# Nanobody design against an Oscillospiraceae nucleotide modification associated domain-containing protein

Target sequence: MTENEKIRQHEAICAELTALYKKKNRDYGDAFHTSFLEEGMAMPRIRLGDKFNRFKNLTRSGLRQVVDESIRDTLIDLANYAILTVMEIDNAKPQPALHPNPPIFPAANPLGNTGTVLVREVNEHE

Starting nanobody, numbered sequentially along its chain: QVQLQESGGGLVQPGGSLRLSCAASGTIFALAAAGWYRQAPGKERELVASIVDDKYINYAESVEGRFTISRDNVKNTLYLQMNSLKPEDTAMYYCRDRISKSWGQGTQVTVSS

In silico complex, binder last:
């Protein structure tokens, strides 16, 4: 396969990923974005981990797994989650620091999320 | 839920032609990324041809120049025109919508000398 043929194949797979995204958006709205706003990076980490574990399981059983459409479907889903995560990273706005502590944290922050985060501080005993 | 129905298979002599059709129902945006696969007895299913957005078409080397994949977006139908058929093209042919991950039930193509 020539370099130009490989580039075109890569483009075709990217176009398939875009078509998948369009369908999921039509069917479910922007659920990935909403979940990312609520849970942060933990959400894509879990979803990527689930797909990678499925890939590992599908490939442990031996011969001829390269042509299995289940493997391909799993990798397509994994790639799509990775792209969506990059989109969230690229579109994220910087947030103000909530604890500007060069040497020591003055108190534990029980809430790790963004927004209006002046929550009740937990007083730690000494 | 997307449902796929293949048709157009049959018995044909070497050098002959067949046109397979795959009608999609259940959504109006079926077959945006789709393909034809085949499975010969005792072999694994293999990709024969694929199409994405009518722009990216790929063929297996064994069929390039003889088979043509196309799509009718109005009818939600995927086609495979098969020319210059050979005995090694004998297989059950399946349509797949890669977006919904749906398979058709298959249509048999038999090329007998």

All structures and effects on binding were computed, and none was measured by experiment.

Design 1. Predicted binding by the Lys101Arg variant surpassed that of the starting nanobody. In CDR3, Lys101 had rested against target Asp73 and formed a salt bridge with Asp77. Arginine kept these contacts and also paired with Asp73, probably because its broad guanidinium group could span both carboxylates. Although framework Trp103 lost its contact with target Glu69, this design became the parent.

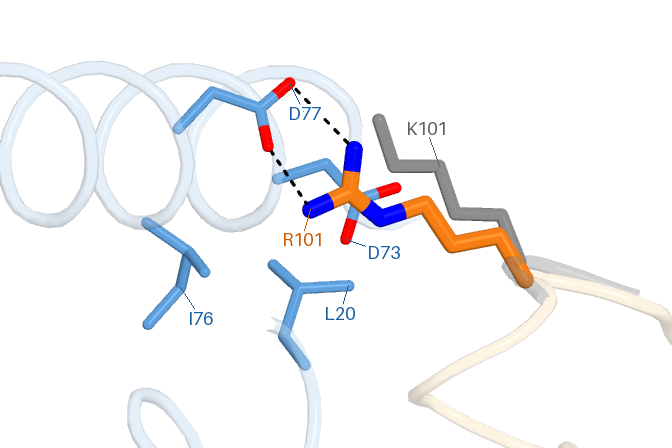
Lys101Arg beside target Asp73 and Asp77, with the old side chain gray, the new one orange and target residues blue. Each close-up shows one of several predicted models, with close polar atoms joined by dashes; the discussion ignores those that don't recur across predictions.

Design 2. Ile28Pro/Lys55Ser/Tyr56Leu was predicted to reduce affinity. Proline in CDR1 still lay against target Arg26, but in CDR2 the backbone hydrogen bond between residue 55 and target Arg8 disappeared. Tyr56 had covered target Arg8, Glu11, Ala12 and Ala15, whereas leucine reached only Glu11 and Ala12. Binder Glu64 also approached the like-charged target Glu5. The weakened CDR2 contact was a plausible cause, though no mutation was isolated.

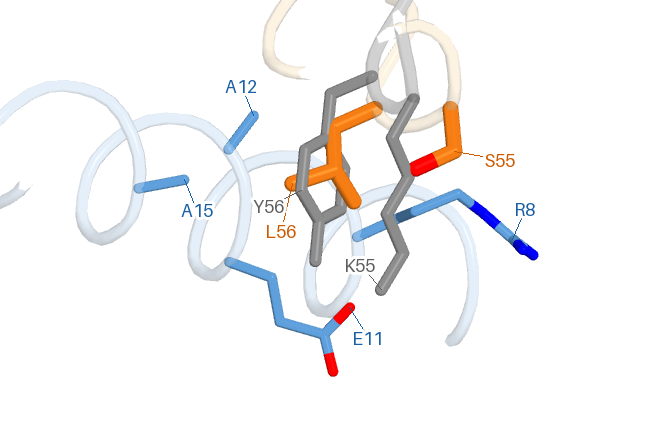
Tyr56Leu and Lys55Ser near target Arg8, Glu11, Ala12 and Ala15.

Design 3. The model suggested that Tyr56Met hindered recognition of the target. Methionine retained target Ala12 and Ala15 but gave up Arg8 and Glu11, and the neighboring Lys55 lost its backbone hydrogen bond to Arg8. A flexible chain seemed a poor substitute for a broad ring lying along this helix.

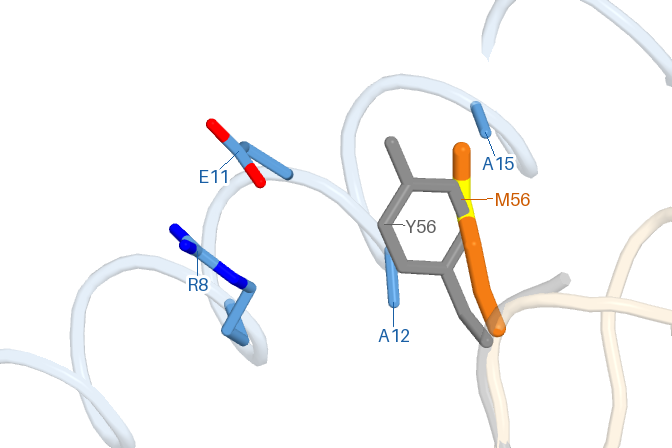
Tyr56Met with target Arg8, Glu11, Ala12 and Ala15.

Design 4. Introduced into the parent, Asn58Lys left predicted binding about the same. Asn58 in CDR2 had made no lasting contact, and lysine only grazed target Gln9, consistent with a peripheral position. Elsewhere, binder Phe29 met target Lys23 and Trp103 returned to target Glu69, without evident benefit. The parent was retained.

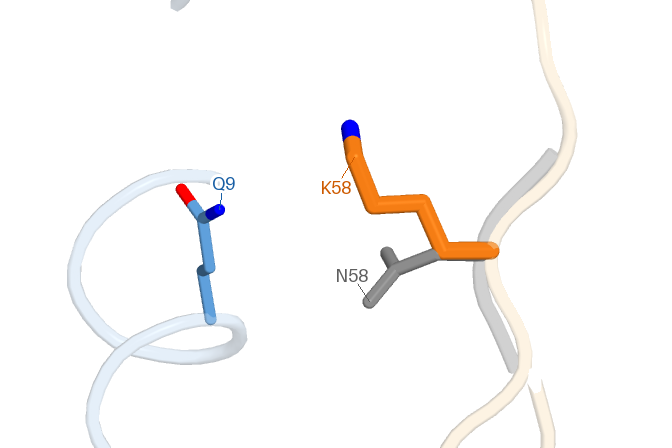
Asn58Lys near target Gln9.

Design 5. Computed binding by Asp53Leu/Ile99Gln/Arg101Lys fell far behind that of the parent. Leucine in CDR2 merely brushed target Ala15 and Ala19. In CDR3, glutamine occupied the place of Ile99 against target Ala19, Leu20 and Lys23, adding a hydrogen bond to the Leu20 backbone. Reverting to Lys101 removed its salt bridge to target Asp73. That reversal probably contributed, as may the placement of a polar amide on a largely nonpolar patch.

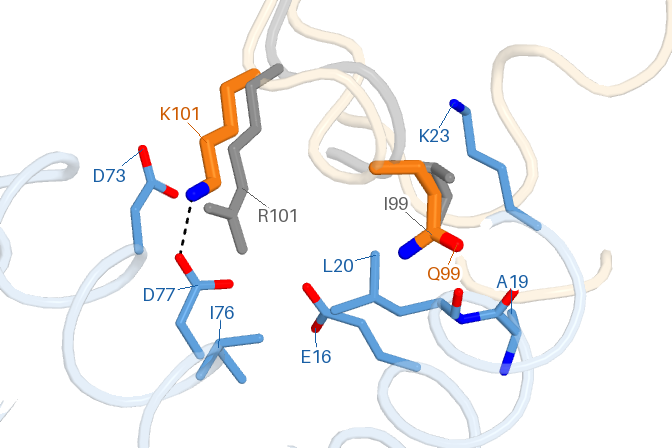
Ile99Gln and Arg101Lys with target Ala19, Leu20, Lys23, Asp73 and Asp77.

Design 6. Ile28Val/Asp53Trp/Arg96Pro was computed to lower affinity. Tryptophan settled against target Ala15, Ala19 and Lys22, but valine lost target Arg26, and proline in CDR3 gave up the salt bridges from Arg96 to target Glu69 and Asp73. The nanobody shifted, separating Phe29 from target Arg26 and Ala33 from target Glu16, and breaking the hydrogen bond from framework Tyr37 to target Glu69. The new packing, and a salt bridge from Arg98 to target Glu16, apparently did not compensate.

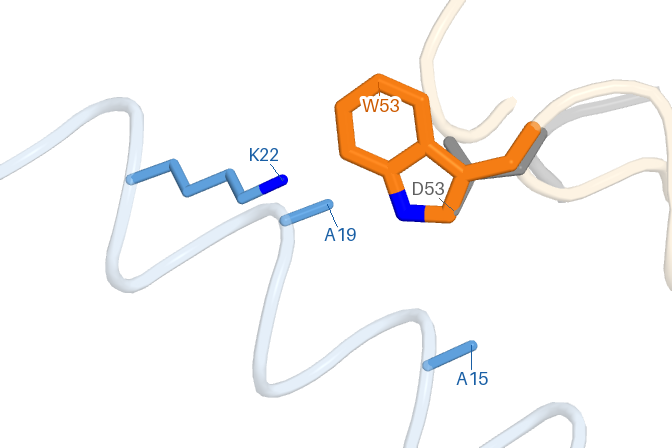
Asp53Trp beside target Ala15, Ala19 and Lys22.

Design 7. Modelling indicated that Val52Ile impaired recognition. The larger CDR2 side chain kept target Ala15 and Glu16 and extended to Ala12. Binder Arg98 gained a salt bridge with Glu16, while Ala33 lost its contact there. The contacts did not clearly explain the decline, although the added methyl group may have disturbed a close fit.

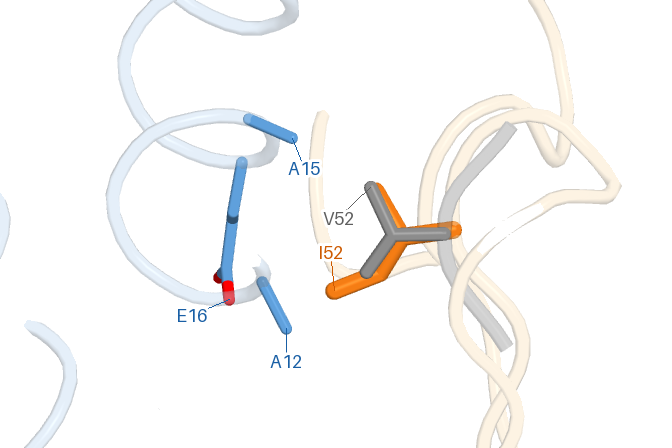
Val52Ile against target Ala12, Ala15 and Glu16.

Design 8. Placed in the parent, Ala33Arg greatly loosened predicted binding. Ala33 in CDR1 had sat against target Glu16, so arginine might have supplied a complementary charge, but the variant could not be placed reliably on the target. The position probably had too little room for a long side chain.

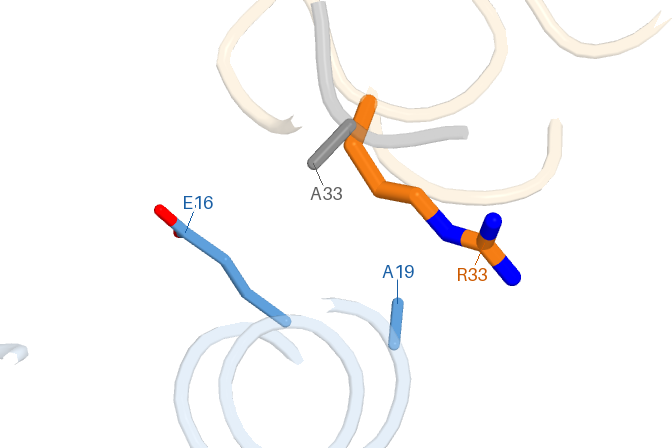
Ala33Arg with target Glu16 and Ala19.

Design 9. Predicted binding by Ala33Tyr/Arg96His/Arg98Asp trailed that of the parent by a wide margin. The nanobody docked differently: Tyr33 met target Tyr28 and Arg47, His96 skimmed Tyr28, and Asp98 paired with target Lys24. Both replaced CDR3 arginines had formed salt bridges with target Glu69. Losing their positive charge, together with added bulk at position 33, likely undermined the original arrangement.

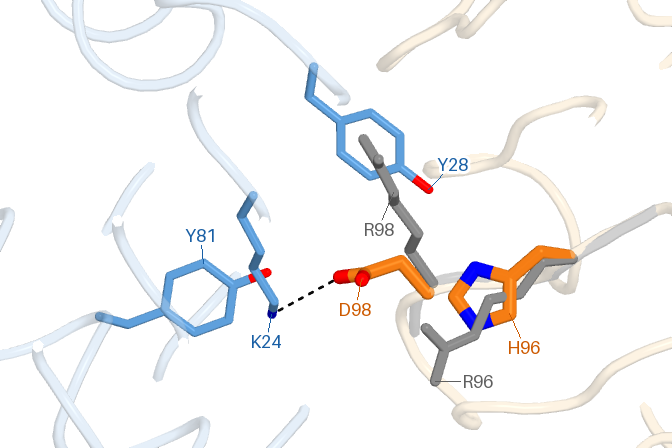
Arg98Asp and Arg96His near target Lys24 and Tyr28, with the old binder laid onto the new pose.

Design 10. The prediction for Ile28Gln/Arg96Tyr/Arg101His was a large drop in affinity. No dependable complex emerged. Ile28 had touched target Arg26, while the arginines had together engaged target Glu69, Asp73 and Asp77. Neither tyrosine nor a mostly neutral histidine would be expected to replace those salt bridges, though the individual effects were not separated.

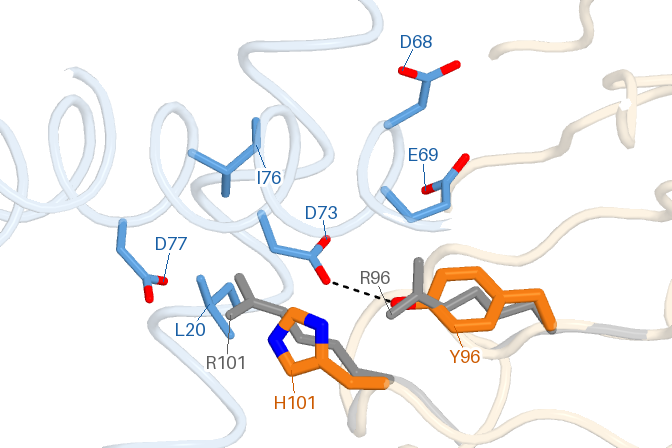
Arg101His and Arg96Tyr with target Glu69, Asp73 and Asp77.

Design 11. The model suggested that Arg98Ser/Ile99Val/Arg101Gly severely hindered recognition. All these mutations shortened CDR3 side chains, and the binding orientation became uncertain. They removed the charges facing target Glu69, Asp73 and Asp77 and trimmed the group covering Ala19, Leu20 and Lys23. Arg98 had lain near the like-charged target Arg72, but any relief of that repulsion was apparently outweighed.

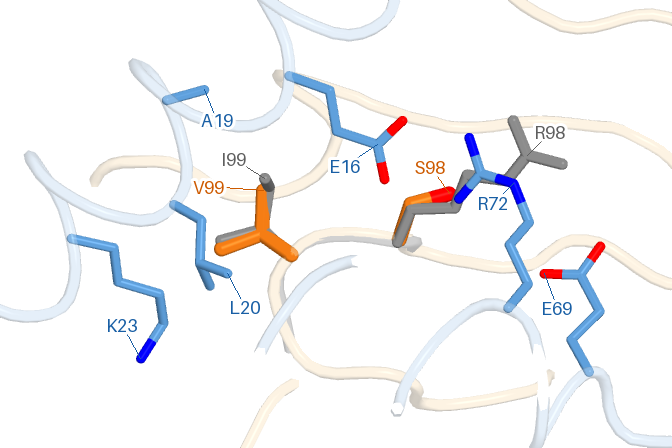
Ile99Val and Arg98Ser near target Ala19, Leu20, Lys23, Glu69 and Arg72, with the variant laid onto the earlier design's pose.

Design 12. Built into the parent, Tyr56Glu/Arg98Ser/Ile99Val sharply weakened modelled binding. Even with Arg101 intact, there was no convincing placement. Besides shortening the CDR3 side chains, this design exchanged the CDR2 ring for a carboxylate that would have faced target Glu11 and nonpolar Ala12 and Ala15. Either region could have been responsible.

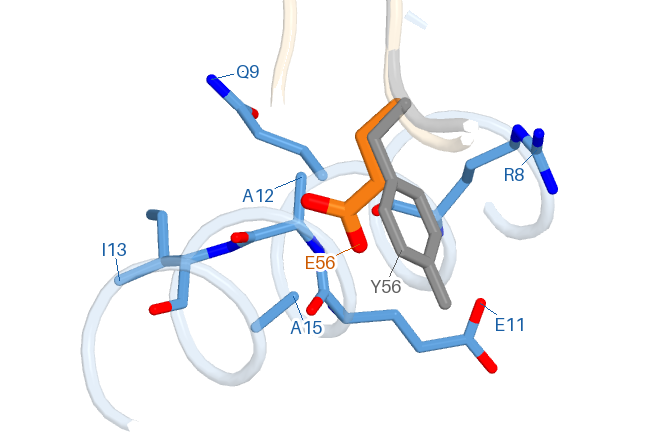
Tyr56Glu near target Arg8, Glu11, Ala12 and Ala15, with the variant laid onto the earlier design's pose.

Design 13. Computed binding by Phe29Asp/Ile57Thr/Asn58Lys exceeded that of the parent. In CDR1, Phe29 had leaned on target Arg26, and aspartate formed a salt bridge with it instead. Residue 57 in CDR2 made no lasting contact before or after, and Lys58 only brushed target Met1 and Gln9. Since Asn58Lys alone had been neutral, the new charge pair was a plausible explanation, but it was not separated from Ile57Thr. All three mutations were carried forward.

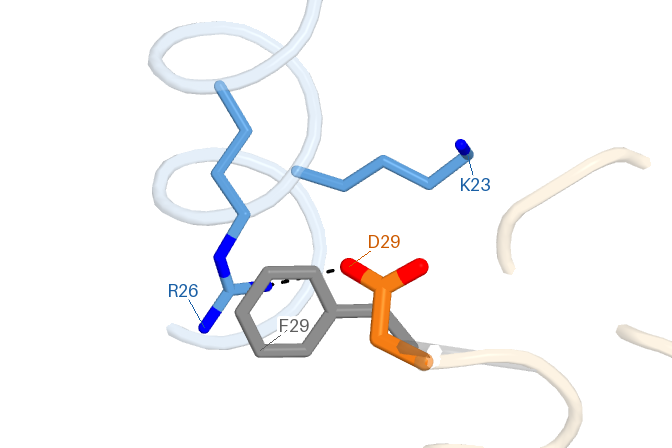
Phe29Asp beside target Lys23 and Arg26.

Design 14. Asp54Asn was predicted to be affinity-neutral. Neither side chain at this CDR2 position held a contact with the target, which probably explained why removing the charge mattered little. Design 13 remained the parent.

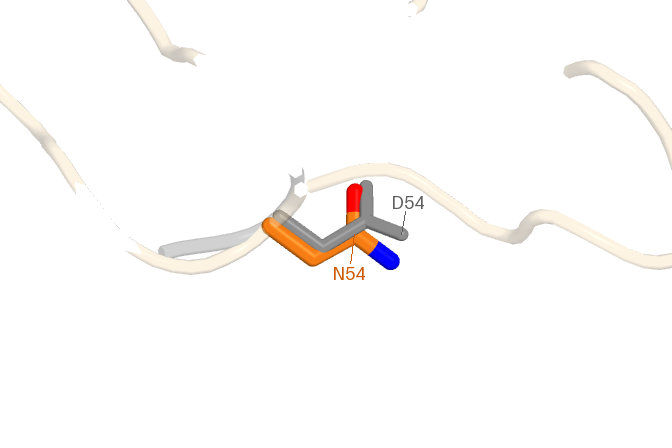
Asp54Asn, with no target residue close enough to be drawn.

Design 15. Modelling indicated that Leu31Phe/Asp53Glu/Asp54Asn enhanced recognition. Residues 31 in CDR1 and 54 in CDR2 stayed clear of the target, and Glu53 only grazed target Ala19, where aspartate had brushed Ala15 and Ala19. Nearby, however, binder Thr27 gained a hydrogen bond to target Lys23, and Asp29 gained a salt bridge with the same lysine. The benefit may therefore have come indirectly, through the positioning of CDR1, with no single mutation shown to be responsible. This design became the parent.

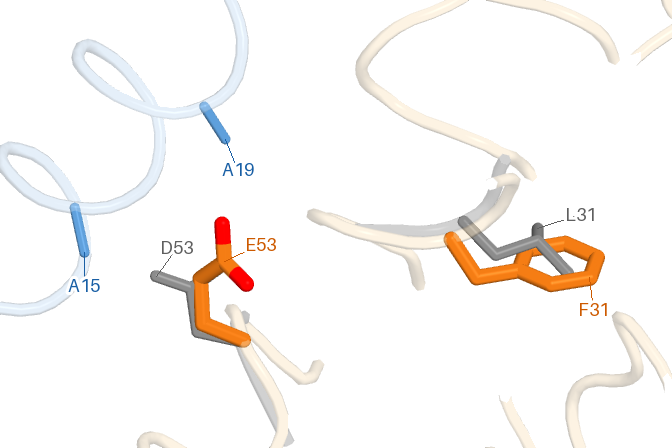
Asp53Glu and Leu31Phe with target Ala15 and Ala19.

Design 16. Added to the parent, Ala33Leu/Lys58Glu/Arg101Asn greatly loosened predicted binding. The model found no reliable arrangement. Leucine enlarged the small residue facing target Glu16, asparagine removed the charge that had paired with target Asp73 and Asp77, and glutamate reversed a peripheral charge. Earlier single mutations made positions 33 and 101 the likelier causes.

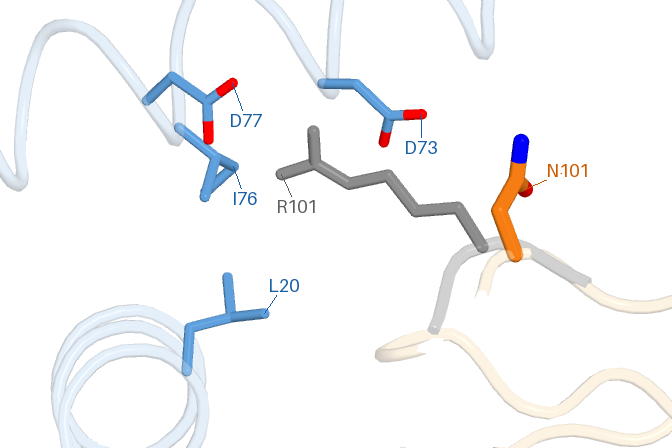
Arg101Asn near target Asp73 and Asp77.

Design 17. Predicted binding by the Tyr56Ala variant fell far below that of the parent. Removing the ring that had covered target Arg8, Glu11, Ala12 and Ala15 was enough to leave the complex without a trustworthy orientation. Together with the smaller loss for methionine, this suggested that the tyrosine anchored CDR2.

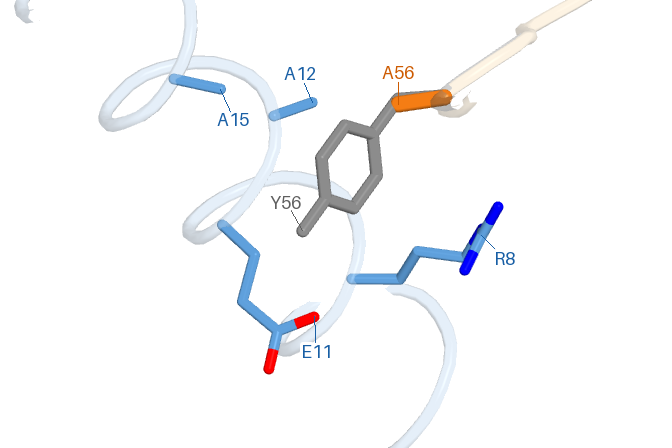
Tyr56Ala near target Arg8, Glu11, Ala12 and Ala15, with the variant laid onto the earlier design's pose.

Design 15 was the best overall, with a confidently modelled interface and predicted binding far better than at the start. It carried Phe29Asp/Leu31Phe/Asp53Glu/Asp54Asn/Ile57Thr/Asn58Lys/Lys101Arg.

Final sequence: QVQLQESGGGLVQPGGSLRLSCAASGTIDAFAAAGWYRQAPGKERELVASIVENKYTKYAESVEGRFTISRDNVKNTLYLQMNSLKPEDTAMYYCRDRISRSWGQGTQVTVSS

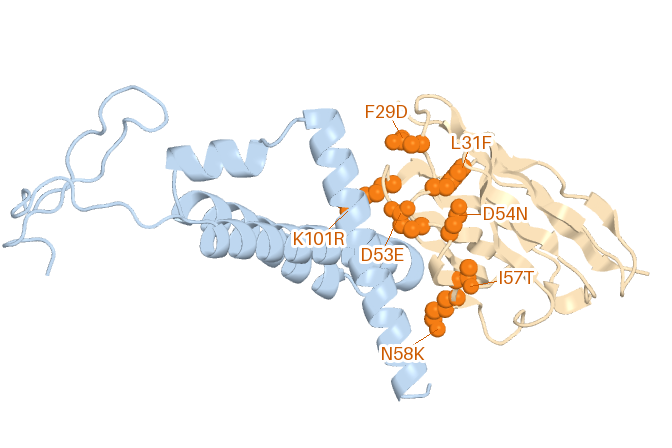
The final complex, with the target pale blue, the binder pale orange and side chains that differ from the start shown as orange spheres.

The predictions favored a binder that matched charges on both sides of the site. Target Glu69, Asp73 and Asp77 were best met by CDR3 arginines at 96, 98 and 101, with arginine preferred to lysine at 101, while framework Tyr37 and Trp103 also engaged Glu69. Target Lys23 and Arg26 appeared to suit an acidic or polar CDR1, supplied by Asp29 and Thr27.

Along the helix from target Arg8 to Lys23, the predictions favored a broad aromatic ring at binder position 56, an intact backbone hydrogen bond from 55, a compact valine at 52 and alanine at 33. Nonpolar Ile99 was also worth retaining, although it was changed only in combinations. Positions 54 and 58 tolerated the single mutations tried. The changes to avoid were enlarging 33 or 52, shrinking 56, and stripping positive charge from CDR3.